Shaping a minibinder for a putative Se/S carrier protein

The surface this binder covers is made of a helix, neighbouring strands and adjoining loops. It belongs to a putative Se/S carrier protein-like domain-containing protein from Gammaproteobacteria, and the 66-residue minibinder lays two helices across it.

Target sequence: MTASAVTAMDYIVTFTSSHFALKAESALKKAGMASRLISAPRAISSQCGFCLLLENCDCQDLANKLELLTVAFSHIYTRQLIDGVKHYAQQD

Starting binder: MSIPEILAKLKMFIDAIVEQYYLLVAAAEAGDLRSAQRSADKVKNNFGGVAYLFEELDKEIERENN

Here is the predicted structure of the unmutated complex.
């Protein structure tokens, strides 16, 4: 890719229920979007203790994409590695 | 989801339930009811995920038997 890579980011999606996280992972897979279920980082509040990580995702307006897939989610965060330290920023 | 994937996810949720249960007990013994409630809620929530995964396991076993 010769263009800037700033459009490809790591995203974390939180859920009120682990049931919704599992359903969301399935819906994303069917839509061709890779995700992994992980334990929620300490910096991120999650009611179920788990979240989805979408690594290196070229996802302009991820919230809108999740809504179009009828994914029940709570919040979206970006994850950045700055000087070897992970930083999380709430996007909604 | 394949059967190995379902089993791996089940292990994740079961391990989390056990961890949160011990945190619940410790918080209750310390009189920290706010922490106890948070741990209890996570346990309850993760049982929902376990139940969902067992439904998925049943479906996958049925599919592979046919």
């Amino acid at each position: 890719m010769t263009a800037s890579a700033v459009t490809a980011m790591d995203y974390i999606v939180t859920f009120t229920s682990s049931h919704f996280a599992l359903k969301a992972e399935s819906a994303l897979k069917k839509a061709g979007m890779a995700s992994r279920l992980i334990s929620a980082p300490r910096a991120i509040s999650s009611q179920c203790g788990f979240c989805l990580l979408l690594e290196n995702c070229d996802c302009q307006d991820l919230a809108n994409k999740l809504e179009l897939l009828t994914v029940a989610f709570s919040h979206i965060y970006t994850r950045q590695l700055i000087d070897g330290v992970k930083h999380y920023a709430q996007q909604d | 989801m394949s059967i190995p994937e379902i089993l791996a996810k089940l292990k994740m949720f079961i391990d989390a339930i056990v961890e949160q249960y011990y945190l619940l007990v410790a918080a209750a013994e310390a009189g920290d009811l706010r922490s106890a409630q948070r741990s209890a809620d996570k346990v309850k929530n993760n049982f929902g995920g376990v139940a969902y995964l067992f439904e998925e396991l049943d479906k996958e076993i049925e599919r592979e038997n046919n």

All structures and binding effects here are predicted by computer rather than measured in a laboratory. Every substitution is made in the binder, and each mutant is built from and compared with the template, the best design so far.

Problem: Do Lys9Asn, Met12Trp and Phe13Gln make the binder stickier? On its first helix, Lys9 touches target Leu22 and forms a salt bridge with Glu25. Met12 and Phe13 cover target Leu37 and Phe50, with Phe13 also reaching Ser18 and Leu22.

Solution: No, it is predicted to be far less sticky. No reliable bound arrangement emerges. Losing a charge pair while disturbing hydrophobic packing is a plausible cause, though no single substitution can be blamed.

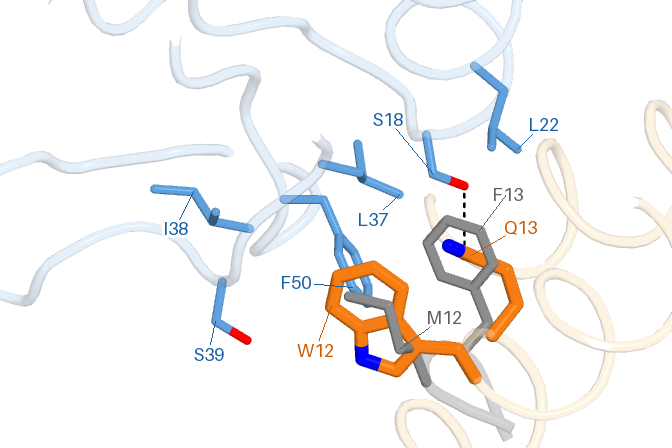
Met12Trp and Phe13Gln near target Leu22, Leu37 and Phe50, with old side chains gray, new ones orange and target residues blue. In every panel, a dashed line is a polar contact in that particular model; only those that persist from model to model count as bonds in the text.

Problem: Does Ala8Arg, at a first-helix position with no lasting target contact, reduce the binder's hold?

Solution: No, the predicted hold becomes firmer, and this mutant becomes the template. The contacts do not explain why: Arg8 finds no steady partner, binder Lys9 leaves target Leu22, and binder Glu5 approaches the similarly charged target Glu25.

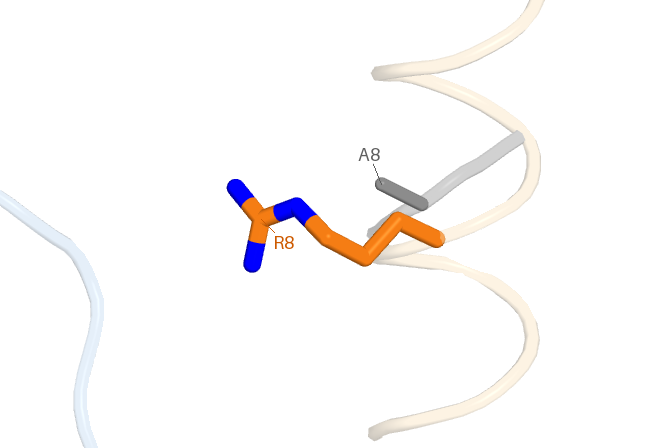
Ala8Arg, with no target residue close enough to draw.

Problem: Is there any binding benefit from Lys11Glu on the first helix with Arg34Lys and Asp41Asn on the second? None of the original residues steadily touches the target.

Solution: No predicted benefit and no harm, so the template stays. The replacements also make no steady contact, which probably explains why the altered charges matter little.

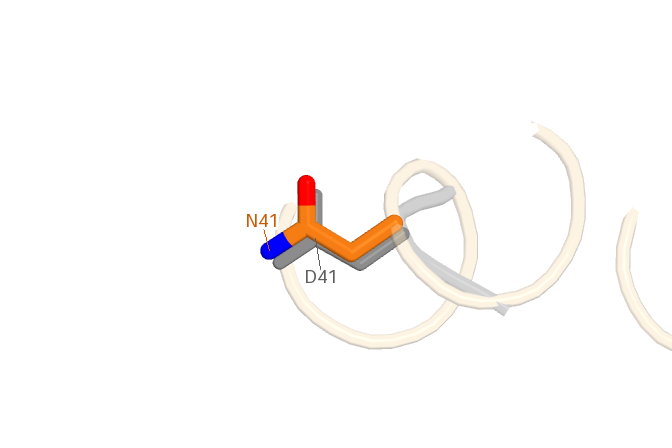
Asp41Asn, with no target residue in drawing range.

Problem: Do Lys9Met, Ala16Gln and Tyr52Gly make the binder stickier? Lys9 pairs with target Glu25 and touches Leu37, Ala16 rests on target Phe50, and Tyr52 lies against target Leu22 and Lys23.

Solution: No, far less sticky in the prediction. The mutant has no convincing placement on the target. Removing a salt bridge from one helix and an aromatic ring from the other may loosen both, while glutamine brings a polar group to a hydrophobic spot.

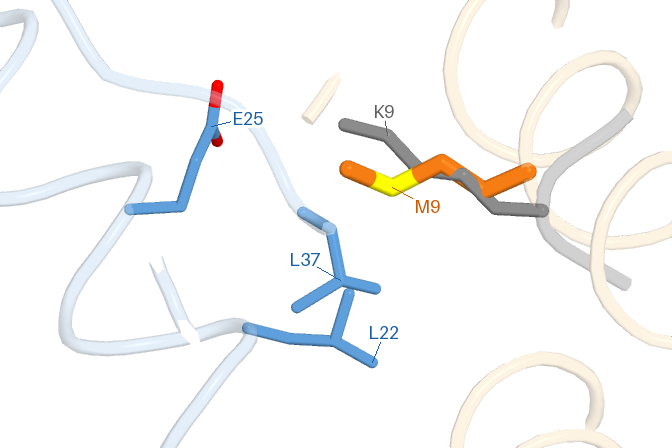
Lys9Met beside target Leu22, Glu25 and Leu37.

Problem: Does Leu53Asn loosen the binder's hold? This second-helix leucine nestles against target Leu22.

Solution: Yes, the predicted hold is greatly reduced, and no dependable complex forms. Asparagine is close to leucine in size but polar, so the likely lesson is that target Leu22 needs a hydrophobic partner here.

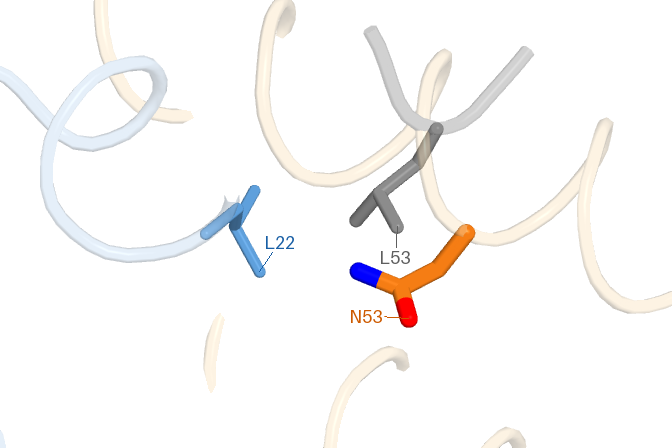
Leu53Asn beside target Leu22.

Problem: Any binding benefit from Met12Asn, Phe13Leu and Lys42Tyr? Met12 and Phe13 share target Leu37 and Phe50, Phe13 also meets Ser18 and Leu22, and Lys42 only grazes target Ser46 and Gln47.

Solution: None, the set is a predicted liability. Asn12 and Leu13 both keep target Phe50, but neither reaches Leu37 or Leu22. Tyr42 gains target Gln47 and Cys48, while binder Asn46 shifts its hydrogen bond from the backbone of target Cys48 to that of Gly49. Thinner hydrophobic coverage may outweigh the added loop contacts.

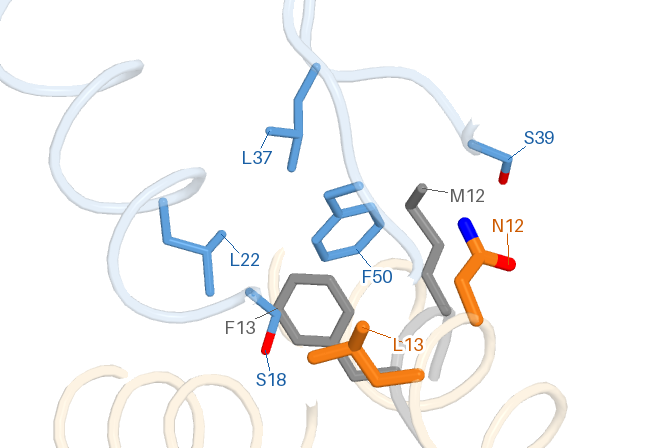
Phe13Leu and Met12Asn near target Ser18, Leu22, Leu37 and Phe50.

Problem: Does Gly49Gln make the binder stickier? This second-helix glycine makes a hydrogen bond to target Ser18 through its backbone.

Solution: No, it is modelled as much less sticky. Gln49 touches target Ser18 and Leu22, and binder Arg8 reaches target Arg36 and Leu37, but binder Asn45 loses its hydrogen bonds to target Thr16 and Ser18 and its contact with Ser17. Glycine probably allows a close approach that a long side chain obstructs.

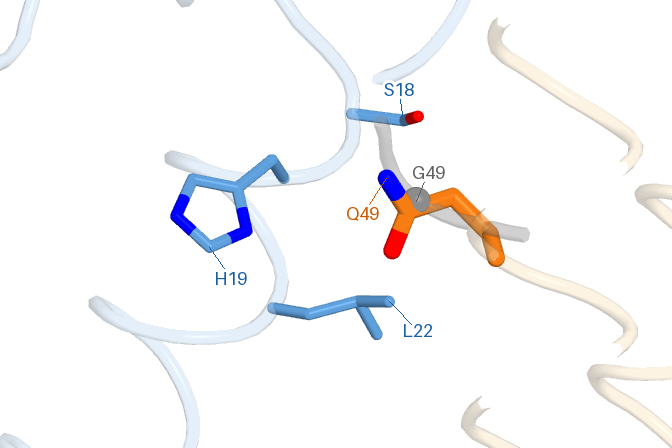
Gly49Gln beside target Ser18, His19 and Leu22.

Problem: Do Arg8Glu, Ala16Phe and Val18Ile weaken the hold? Of these first-helix residues, only Ala16 has a steady partner, target Phe50.

Solution: No, the computed hold is firmer, and all three enter the template. Phe16 spreads over target Cys48, Gly49 and Phe50, while Glu8 and Ile18 make no lasting contact. Binder Asn46 gains a hydrogen bond to target Ser18, and binder Glu5 no longer sits near target Glu25. The ring's broader packing is an appealing explanation, although it is not tested alone.

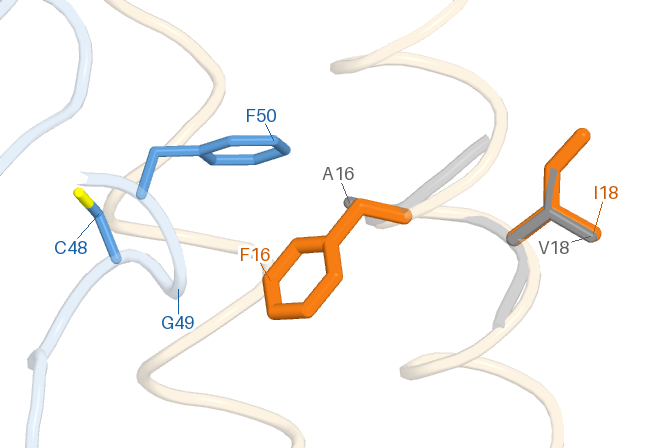
Ala16Phe and Val18Ile, shown with target Cys48, Gly49 and Phe50.

Problem: Any binding benefit from Glu29Arg, which reverses a first-helix charge that has no regular target partner?

Solution: Neither benefit nor harm is predicted, and the template keeps Glu29. Binder Tyr52 picks up target Lys23, but Arg29 stays off the interface, where its charge presumably counts for little.

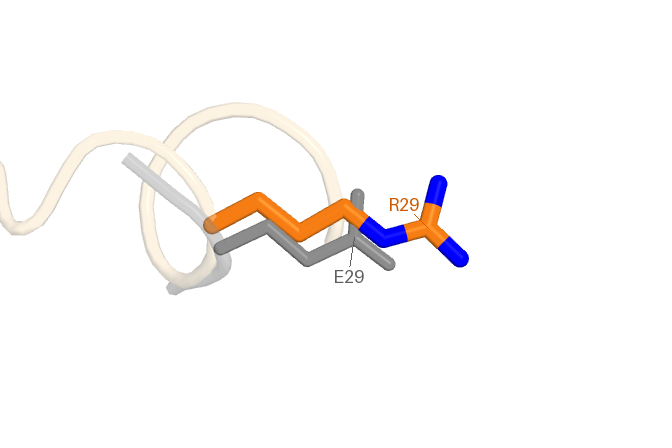
Glu29Arg, with no target residue near enough to show.

Problem: Do Phe13Ile, Arg38Lys and Lys42Leu make the binder stickier? Phe13 contacts target Ser18, Leu22, Leu37 and Phe50, Arg38 has no steady partner, and Lys42 brushes target Ser46 and Gln47.

Solution: Yes, it is predicted to be stickier, and all three are carried forward. Ile13 touches only target Phe50, Leu42 settles on target Cys48, and Lys38 remains unengaged. Binder Tyr52 gains target Lys23, while binder Gly49 loses its hydrogen bond to target Ser18. A compact hydrophobic residue at position 13 may fit better despite touching less, but this mutant cannot separate the contributions.

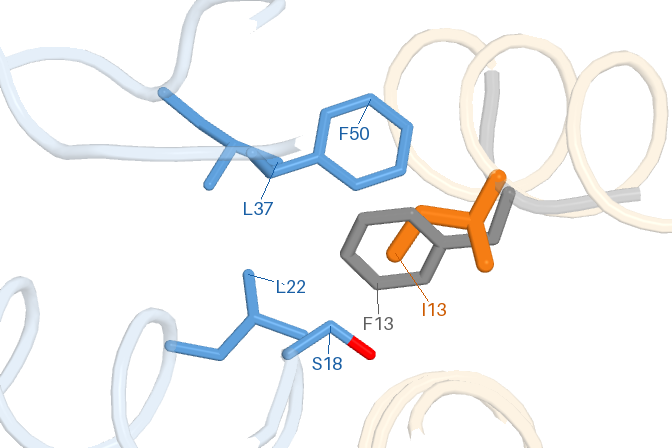
Phe13Ile among target Ser18, Leu22, Leu37 and Phe50.

Problem: Does Ile13Lys reduce the binder's hold? The isoleucine leans on target Phe50.

Solution: Yes, the modelled hold drops sharply. Lys13 meets target Ser18 instead of Phe50, binder Met12 loses target Leu37, and binder Phe16 loses target Cys48. Placing a charge in hydrophobic surroundings without an opposite charge nearby is probably costly, and it seems to unsettle the neighbours too.

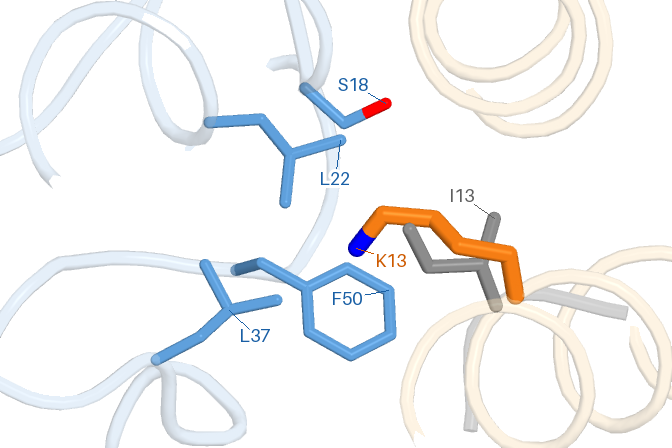
Ile13Lys among target Ser18, Leu22, Leu37 and Phe50.

Problem: Any binding benefit from Asn46His, Gly49Glu and Tyr52Arg on the second helix? Asn46 hydrogen-bonds to target Ser18 and the Cys48 backbone and touches Phe50. Binder Gly49 skims target Ser18, His19 and Leu22, and Tyr52 covers target His19, Leu22 and Lys23.

Solution: None, this is a large predicted liability. Glu49 and Arg52 both hydrogen-bond to target His19, and His46 keeps the bond to target Cys48. However, binder residues 45 and 46 lose hydrogen bonds to target Ser18, and binder Phe16 and Leu42 leave Cys48. As with Gly49Gln, crowding may displace the helix.

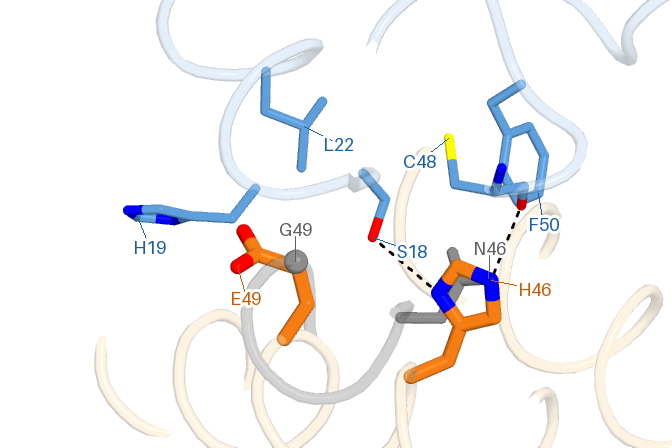
Asn46His and Gly49Glu near target Ser18, His19, Leu22, Cys48 and Phe50.

Problem: Do Ile13Lys, Phe16Trp and Tyr52Gly make the binder stickier? Ile13 meets target Phe50, Phe16 spans target Cys48 to Phe50, and Tyr52 rests on target His19, Leu22 and Lys23.

Solution: No, it is expected to be far less sticky, and its position on the target is uncertain. Lys13 is already damaging alone, so this says little about the other two substitutions.

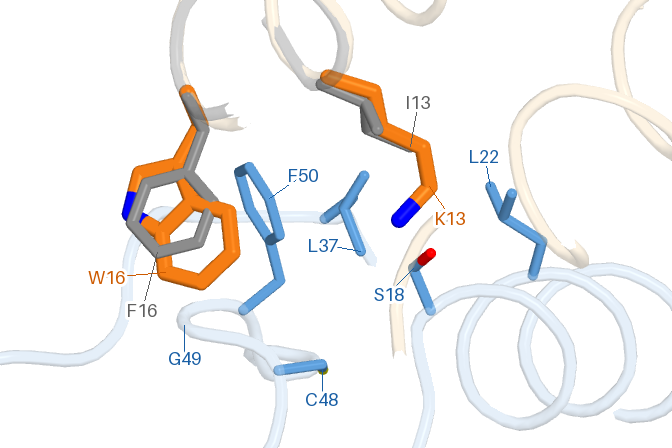
Phe16Trp and Ile13Lys, laid onto the template's pose, near target Leu22, Leu37, Cys48 and Phe50.

Problem: Does Ile13Trp, which enlarges a side chain resting on target Phe50, weaken the hold?

Solution: Yes, the predicted hold is much weaker. Trp13 touches target Ser18, Leu22, Leu37 and Phe50 and hydrogen-bonds to Ser18. Yet binder Met12 loses target Leu37, and binder Phe16 loses target Cys48 and Gly49. Since phenylalanine is tolerated here, the likely trouble is tryptophan's extra bulk prying its neighbours away.

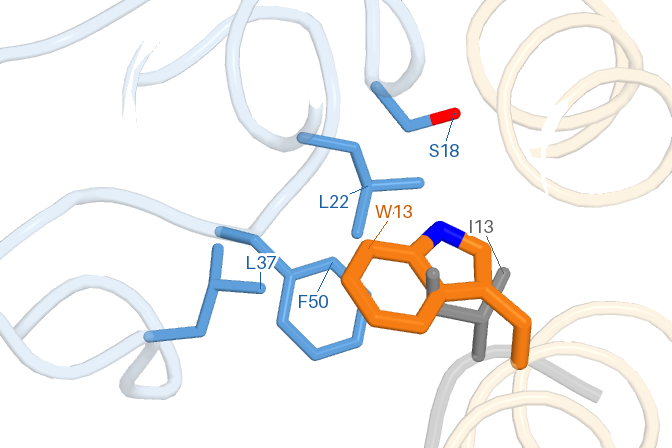
Ile13Trp among target Ser18, Leu22, Leu37 and Phe50.

Problem: Any binding benefit from Ile14Phe, Lys38Arg and Leu42Lys? Only Leu42 has a consistent partner, target Cys48.

Solution: No computed benefit or harm, so the template stands. Lys42 merely brushes target Ser46 and Gln47, the other two remain unengaged, and binder Asn45 gains packing against target Gln47. Restoring the earlier residues at 38 and 42 costs little, suggesting that Phe13Ile drives the earlier gain, although Ile14Phe clouds the comparison.

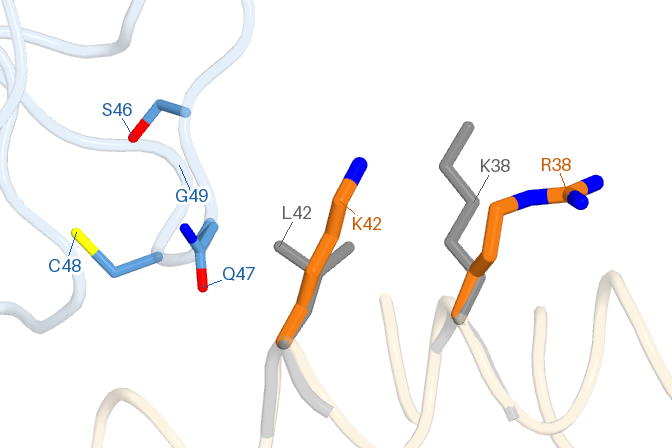
Leu42Lys and Lys38Arg, shown with target Ser46, Gln47, Cys48 and Gly49.

Problem: Do Ala26Glu, Arg34Lys and Phe54Leu make the binder stickier? None of the old side chains keeps in touch with the target.

Solution: No, about equally sticky by prediction, and the template is unchanged. The new residues also lack steady target contacts, which probably accounts for the indifference.

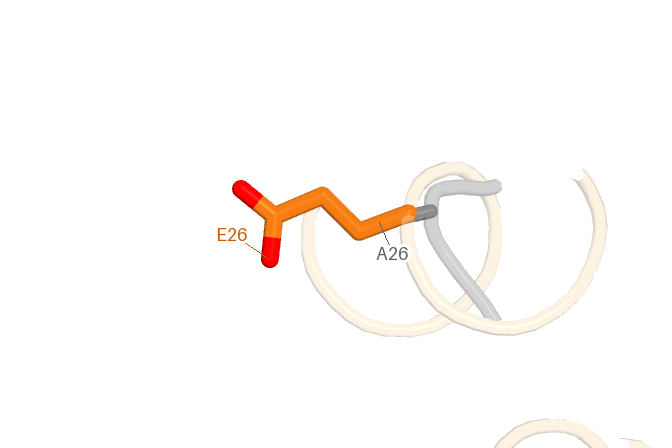
Ala26Glu, with no target residue close enough to appear.

The best design overall is the template that emerges from Phe13Ile, Arg38Lys and Lys42Leu. Relative to the start it also carries Ala8Glu, Ala16Phe and Val18Ile. It is predicted to bind far better than the starting binder, with a confidently modelled interface.

Final binder: MSIPEILEKLKMIIDFIIEQYYLLVAAAEAGDLRSAQKSADLVKNNFGGVAYLFEELDKEIERENN

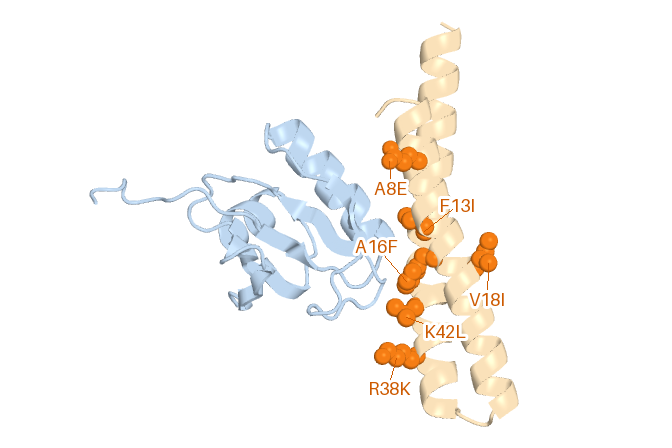
The whole final complex, with the target pale blue, the binder pale orange and side chains that differ from the start as orange spheres.

On the binder's first helix, the predictions favor a hydrophobic cluster around target Phe50: Met12, which also reaches target Leu37 and Ile38, a compact Ile13, and an aromatic Phe16 extending over target Cys48 and Gly49. Binder Lys9 adds a salt bridge to target Glu25, though its value is never tested alone.

On the second helix, they favor keeping Asn45 and Asn46 for hydrogen bonds with target Ser18 and the backbone of Gln47 and Cys48. Glycine suits binder position 49, Tyr52 covers the target helix, and hydrophobic Leu53 meets target Leu22. Binder position 42 appears to accept either leucine or lysine.

The predictions argue against lysine or tryptophan at binder position 13, a long side chain at 49 and a polar asparagine at 53. Most substitutions away from the interface change little, and within it, new contacts tend not to pay when they cost neighbouring residues their own.